# Side-chain chemistry of a minibinder at an actinomycete KR domain

The site on this KR domain-containing protein from Actinomycetes posed a mixed chemical problem. Its glycine-rich loops offered backbone groups that would need hydrogen-bond partners once shielded from water, while nearby aromatic and aliphatic side chains offered nonpolar surface. A 65-residue minibinder had to accommodate both.

Target sequence: MPVIAIVGAGPGMGLSIARRFGAEGFQVVLISRTKEKVEALAAQLVADGVEAAAFAADVMRPDTVHSALAAAVDRFGPIDVLEYSPADRGLAGVSAAEATAEDLQTQIDHYLYGAVAAVSQALPGMLERGSGTLLFSTGGSSVQPRGGSFATIGIAAASLRNYAMTLNVELAERGIHAAHVAISVFIGSGPGTEADTIAEHYWTAHTKRDKPEIVHVLPGDTP

Starting binder: SEELRRRKRELIRQMAAIAGKIPARVVDYHEISKMADDDDVDEASVKALERMLEEMLEELERRRR

Backbone model:
């Protein structure tokens, strides 16, 4: 059975992605910072007949990400799909003009270095098998700058976006598809914003393997 | 604390009520969605949401003109 590992799994997008892949016969690994919360999400999937497991990791601490993904491999075997969507902490952003290097470092640790840790664990096995999918989620500020309270968030998320798209270029000939998904809607706020609707993009990215980026916006809006 | 959680829920409710009136290029709605999903709350996170709501309300007032 194929395996998806979802790093940064929450009750919104993370659970919807898990259900979408689980419906296709994937075993699901959920990874997030708070063990009891991610175990509760895994229990919901198990109740729906999906093979699922939960592991705790803090994306700000790369060694915990490595250990959680190693435990996922011990439990279910090789990871076929890795999805990285750093979430959970509500790390406050700072305007670009007011940001210190420390403000940026925190956001970069969260968005970029956590992703590098996850990829460094999962990618070697994918290269050996000649197959894999790497999916990275951000908000629209990675694509189109915002100001004010979103500025340092957008700077760090843009670094993750570029990392994802660089992986796409480098890995395509080795059978590995990397893609970035930008979510530019308030999830659950109206038609076209449902987490389950957005989760379809991740399945499409995995199966179609034809684009380095998918941007989810409402009709007539921009990223 | 329960007071902070109640304040957070009210802030998210207010943001949701005006979300359709403010274009995505002004706010990062996915970041707000992530904060809404997070049960952890402290004074710093509530203040961050208050600043974000203030920025949204300022944009809404600007667009009325």
């Amino acid at each position: 059975m194929p395996v998806i590992a979802i790093v940064g799994a929450g009750p919104g997008m993370g659970l919807s992605i898990a259900r979408r892949f689980g419906a296709e016969g994937f075993q699901v690994v959920l990874i997030s910072r708070t063990k009891e919360k991610v175990e509760a999400l895994a229990a919901q999937l198990v109740a729906d007949g999906v093979e699922a497991a939960a592991f705790a990791a803090d994306v700000m601490r790369p060694d915990t990400v490595h250990s959680a993904l190693a435990a996922a491999v011990d439990r279910f075997g090789p990871i076929d799909v890795l999805e990285y969507s750093p979430a959970d902490r509500g790390l406050a952003g700072v305007s670009a003009a007011e940001a210190t290097a420390e403000d940026l470092q925190t956001q970069i640790d969260h968005y970029l270095y956590g992703a590098v840790a996850a990829v460094s664990q999962a990618l070697p096995g994918m290269l050996e098998r000649g197959s894999g999918t790497l999916l990275f989620s951000t908000g629209g500020s990675s694509v189109q700058p915002r100001g004010g309270s979103f500025a340092t968030i957008g700077i760090a998320a843009a670094s993750l976006r570029n990392y994802a798209m660089t992986l796409n270029v480098e890995l395509a000939e080795r059978g590995i598809h990397a893609a970035h998904v930008a979510i530019s809607v308030f999830i659950g706020s109206g038609p076209g914003t449902e987490a389950d609707t957005i989760a379809e993009h991740y399945w499409t990215a995995h199966t179609k393997r034809d684009k380095p980026e998918i941007v989810h916006v409402l009709p007539g809006d921009t990223p | 604390s329960e007071e902070l959680r109640r304040r957070k829920r009210e802030l998210i409710r207010q943001m949701a009520a005006i979300a359709g009136k403010i274009p995505a290029r002004v706010v990062d709605y996915h970041e707000i969605s992530k904060m809404a999903d997070d049960d952890d709350v402290d004074e710093a996170s509530v203040k961050a949401l208050e600043r974000m709501l203030e920025e949204m309300l300022e944009e809404l007032e600007r667009r009325r003109r």

All structures, and the effects inferred by comparing them, were computed rather than measured. Each step introduced mutations into the best binder so far, called the reference, and was judged against it.

## 1. P23K/R25E/D28V/Y29L

Predicted affinity fell sharply. Binder D28 had hydrogen-bonded to the side chain and backbone of target S141, which valine could not do, and L29 kept target F186 but lost V185. The pose also shifted, so no single mutation could be blamed. The starting design remained the reference.

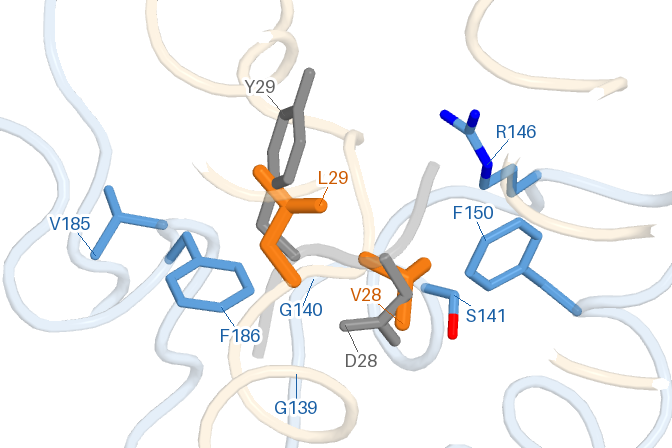
D28V and Y29L near target S141, V185 and F186, with old side chains gray, new ones orange and target residues blue. In every panel, a dashed line is a polar contact in that particular model; the discussion ignores those that don't recur across predictions.

## 2. A24L/E31D/S33G/A48K

The modelled interface deteriorated severely, leaving no reliable binding geometry. In the reference, the binder's A24 backbone had bonded to target R146 and D221, E31 to target Y111, and S33 to the target's I187 backbone. Glycine may have loosened the binder's second helix, but the cause could not be isolated.

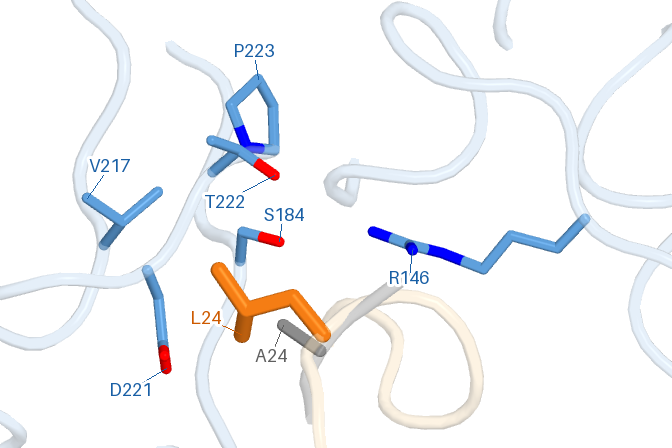
A24L beside target R146, D221 and T222.

## 3. R25M/Y29A/E31M/M52Q

This set was predicted to be very harmful. Binder M31 still touched target I153 but could not reproduce glutamate's bond to Y111, and Q52 kept target F150 while losing S149. A29 still reached target V185 and F186, presumably burying less surface than tyrosine had.

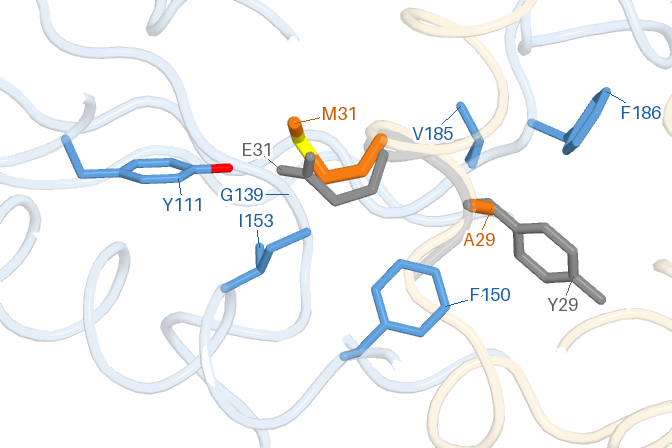
E31M and Y29A among target Y111, I153, V185 and F186.

## 4. A19Y/I22A/E31V/M52Y

Predicted affinity rose, and this became the reference. Binder A19 had touched only target F186; tyrosine extended to V185, S189 and L218 and hydrogen-bonded to the F186 backbone. Binder V31 traded target Y111 and I153 for F150, Y52 retained target S149 and F150, and position 22 remained without a stable contact. The broader reach of Y19 was a plausible, though unisolated, contributor.

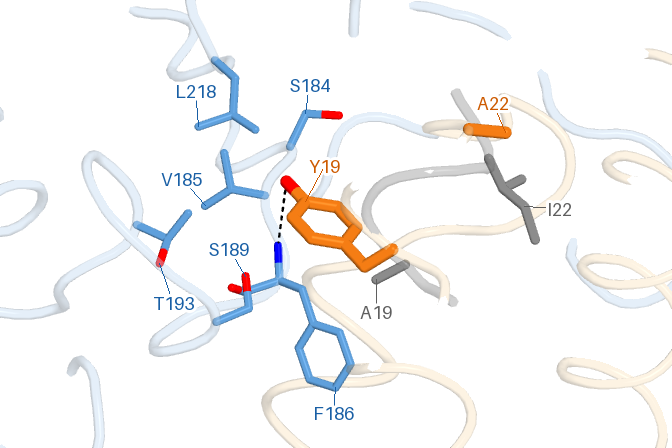
A19Y and I22A with target V185, F186, S189 and L218.

## 5. A16N/D39Q/R51K/Y52L

The modelled interaction became weaker. Binder R51 had hydrogen-bonded to target S149, which lysine only grazed, and L52 lost tyrosine's contact with that serine. Binder N16 merely kept target F186, while Q39 drifted from target K37. A looser hold on S149 may have contributed.

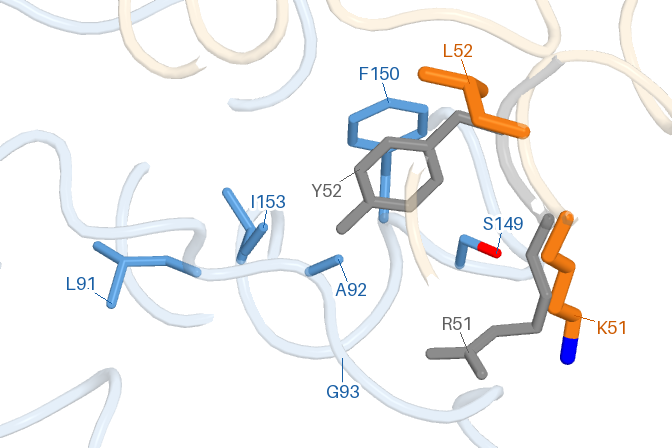
Y52L and R51K near target S149 and F150.

## 6. V26L

Predicted affinity fell with this single mutation. Both valine and leucine only brushed target R146 and F150, although binder M35 lost target G90 elsewhere. These small differences did not explain the decline.

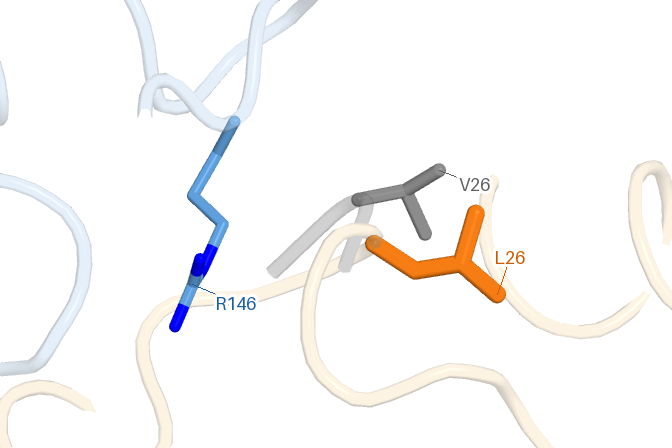
V26L next to target R146.

## 7. Y19W/D28E/D37S/D39R

The modelled interface deteriorated greatly, and the binder could not be placed with confidence. Tryptophan enlarged the ring that had lain against target F186, and glutamate lengthened the side chain bonded to target S141. Either might have fitted poorly, as might a positive R39 near target K37.

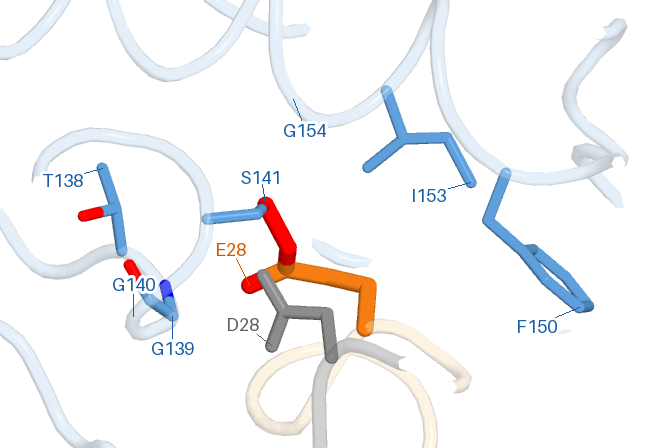
D28E beside target G139, S141 and F150.

## 8. A44Q

This mutation was predicted to be harmless but brought no advantage, so it was not kept. Glutamine just reached target G90, where alanine had made no lasting contact. Binder D39 gained a salt bridge to target K37 as binder D40 lost one to target R33.

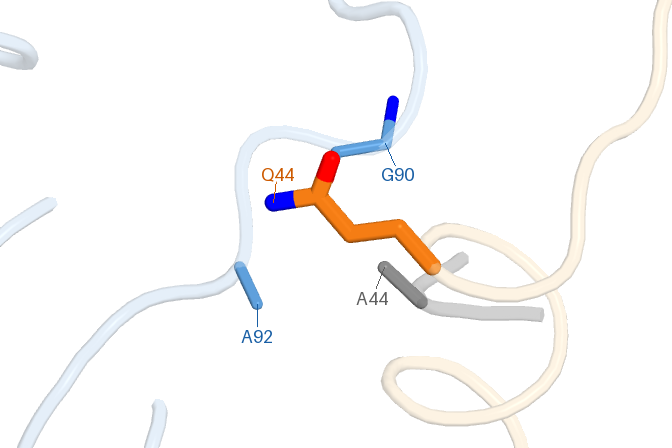
A44Q near target G90 and A92.

## 9. I12L/V27Y/D39E

The modelled interaction weakened markedly. Binder Y27 preserved valine's backbone bond to target R146 and its contact with F150, while L12 and E39 stayed peripheral. Contacts with target G90, A92 and the S149 backbone disappeared elsewhere. The larger ring may have disturbed the fit, but the local contacts gave no clear explanation.

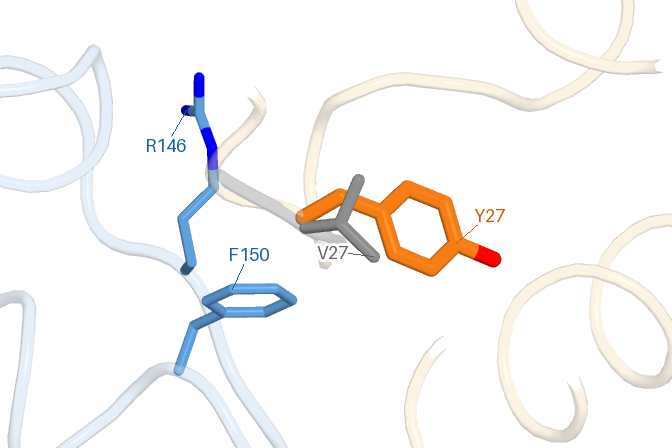
V27Y with target R146 and F150.

## 10. H30L

The modelled interface improved, and H30L was carried forward. Leucine kept histidine's contacts with target T138, G139 and I183 and added M13. Histidine had formed no hydrogen bond there, so a nonpolar side chain probably suited the pocket better. Binder R25 also gained a salt bridge to target D221, although contacts with target G90, A92 and R33 lapsed.

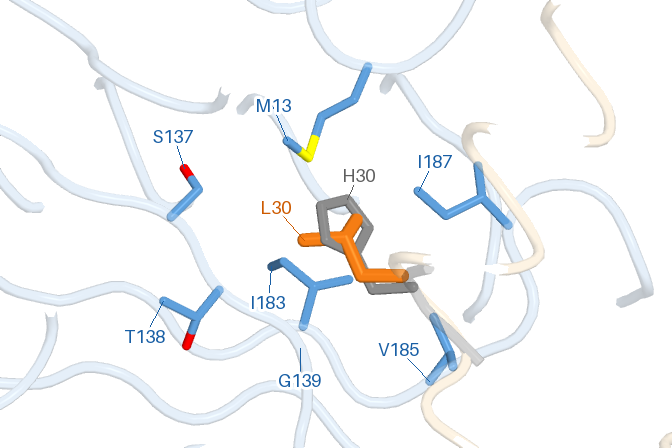
H30L among target M13, T138, G139 and I183.

## 11. L30F/D37N/Y52E

Predicted affinity dropped steeply. Binder F30 reached target S137 and I187 but lost M13, N37 still touched target P11, and E52 hydrogen-bonded to target S149. The added contacts evidently did not compensate, perhaps because the ring fitted the pocket poorly or because burying glutamate against target F150 was costly.

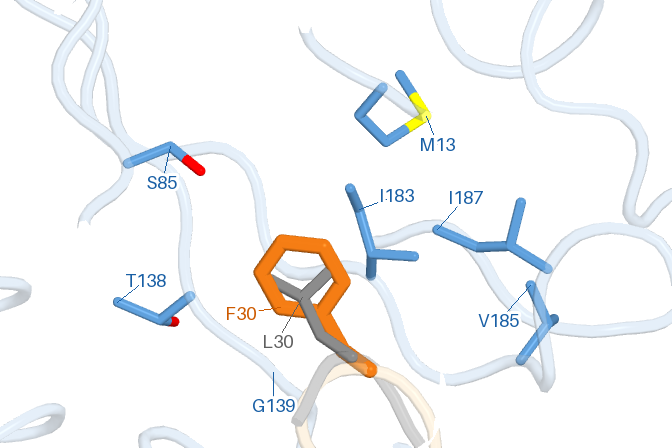
L30F among target M13, T138, I183 and I187.

## 12. A16R/D37E/R51K

The modelled interaction grew stronger, giving a new reference. Binder R16 retained alanine's contact with target F186 and added hydrogen bonds to S189 and the I187 backbone. Binder E37 kept target P11 and bonded to the G12 backbone, while K51 settled against target S149. The longer side chains at 16 and 37 apparently reached previously unused partners, though their shares were unresolved.

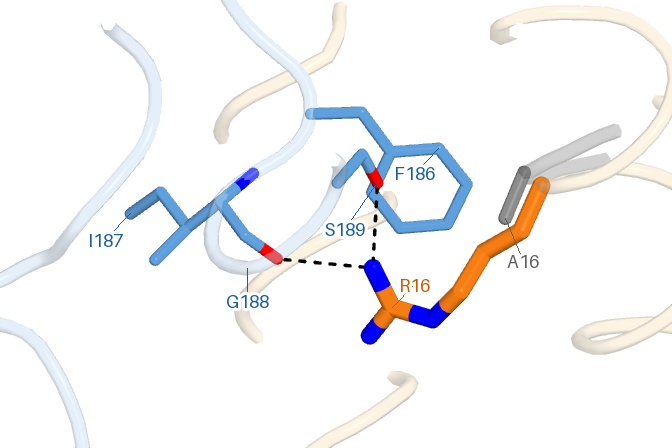
A16R alongside target F186, I187 and S189.

## 13. K34E/A44S/S45G/Y52L

Together these mutations were predicted to be harmful. Binder K34 had bonded to target S85 and the S85 and P86 backbones, as suits an ammonium donor. Glutamate instead touched target A87 and bonded to the D88 backbone. Binder L52 exchanged target S149 for L91, and positions 44 and 45 lost their faint contact with target G90.

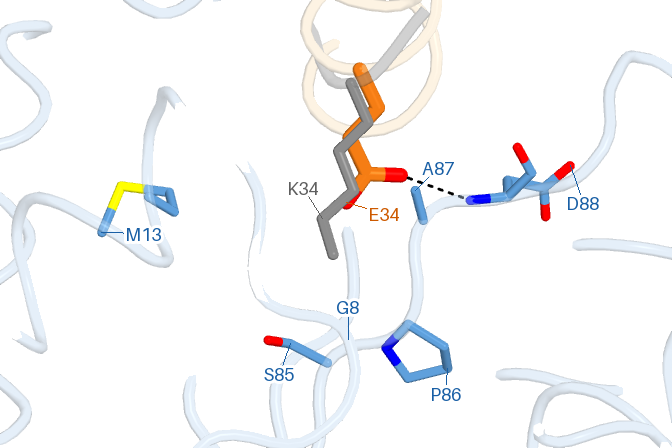
K34E near target S85, P86, A87 and D88.

## 14. Y19H

Predicted affinity declined. Histidine kept target V185, F186, S189 and L218 but lost T193 and the hydrogen bond to the F186 backbone. This isolated change supported a role for tyrosine itself, probably through its longer reach.

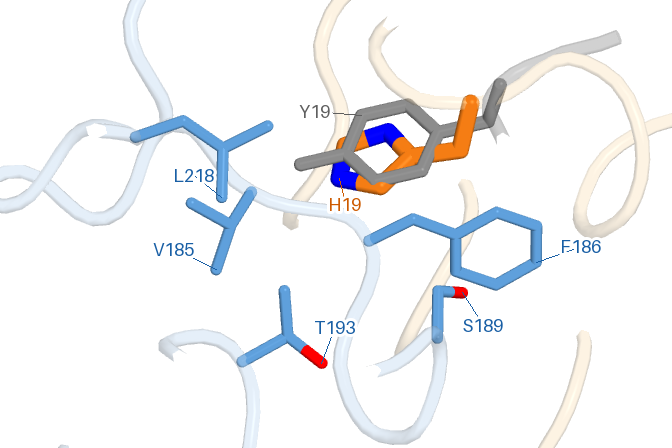
Y19H against target V185, F186, S189, T193 and L218.

## 15. I12V/R25L/L30K/Y52D

The modelled interface deteriorated. Binder K30 lost target M13 and bonded to target S85 and the P86 backbone, while binder K34 lost its bonds to those residues. The new lysine thus seemed to displace an existing donor. Binder D52 gained a salt bridge to target R89 but lost S149; V12 and L25 remained marginal.

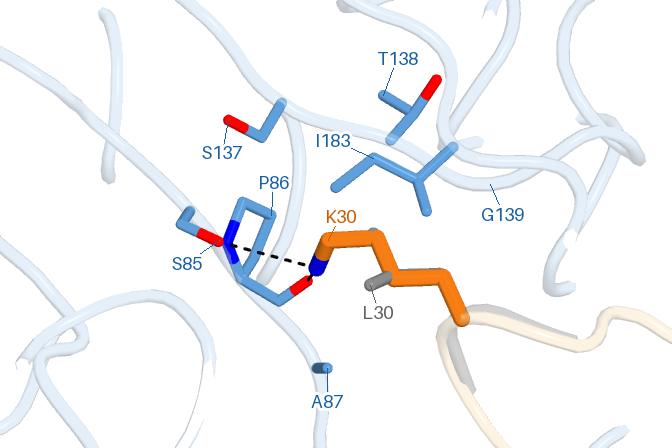
L30K among target S85, P86, T138 and I183.

## 16. K51H

The modelled interaction was essentially unchanged, and lysine was retained. Histidine hydrogen-bonded to target S149, which lysine had simply rested against, suggesting some tolerance at this position.

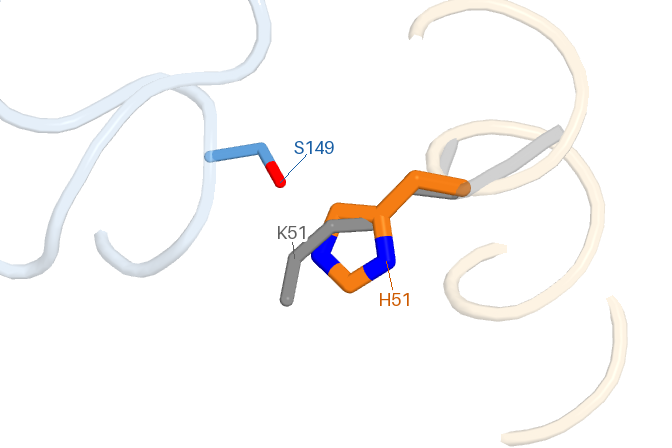
K51H beside target S149.

## The final design and the target's preferences

The best design came from step 12 and carried A16R/A19Y/I22A/H30L/E31V/D37E/R51K/M52Y. Its modelled interface was confident and far better than that of the start.

Final binder: SEELRRRKRELIRQMRAIYGKAPARVVDYLVISKMAEDDDVDEASVKALEKYLEEMLEELERRRR

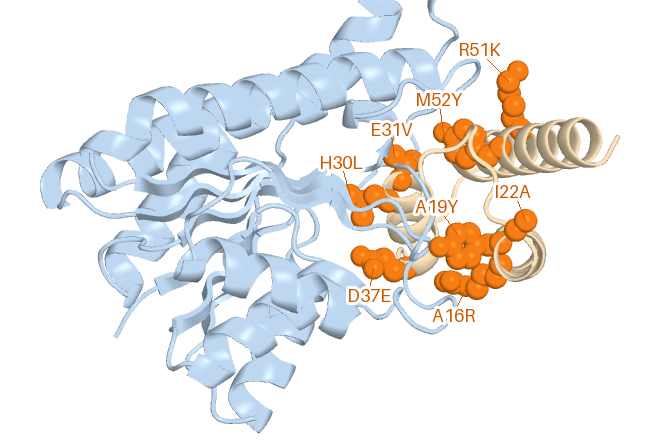
The final complex, with the target pale blue, the binder pale orange and side chains differing from the start as orange spheres.

The predictions favored nonpolar cover over target F186 and F150, supplied by binder Y19, V27, Y29, V31, I32 and Y52. Single mutations gave the firmest preferences: tyrosine over histidine at 19, valine over leucine at 26, and leucine over histidine at 30, beside target M13 and I183.

Around this core, the favored designs paired polar side chains with the target's backbone: binder R16 and S33 with I187, D28 with S141, K34 with S85 and P86, E37 with G12, and E55 with S149. Binder D38 and D40 complemented target K37, while positions 44 and 51 tolerated some variation.

The predictions disfavored sets that replaced binder D28, Y29, K34 or Y52, put a larger aromatic at 19 or 27, or placed phenylalanine or lysine at 30, although those mutations were only tested alongside others.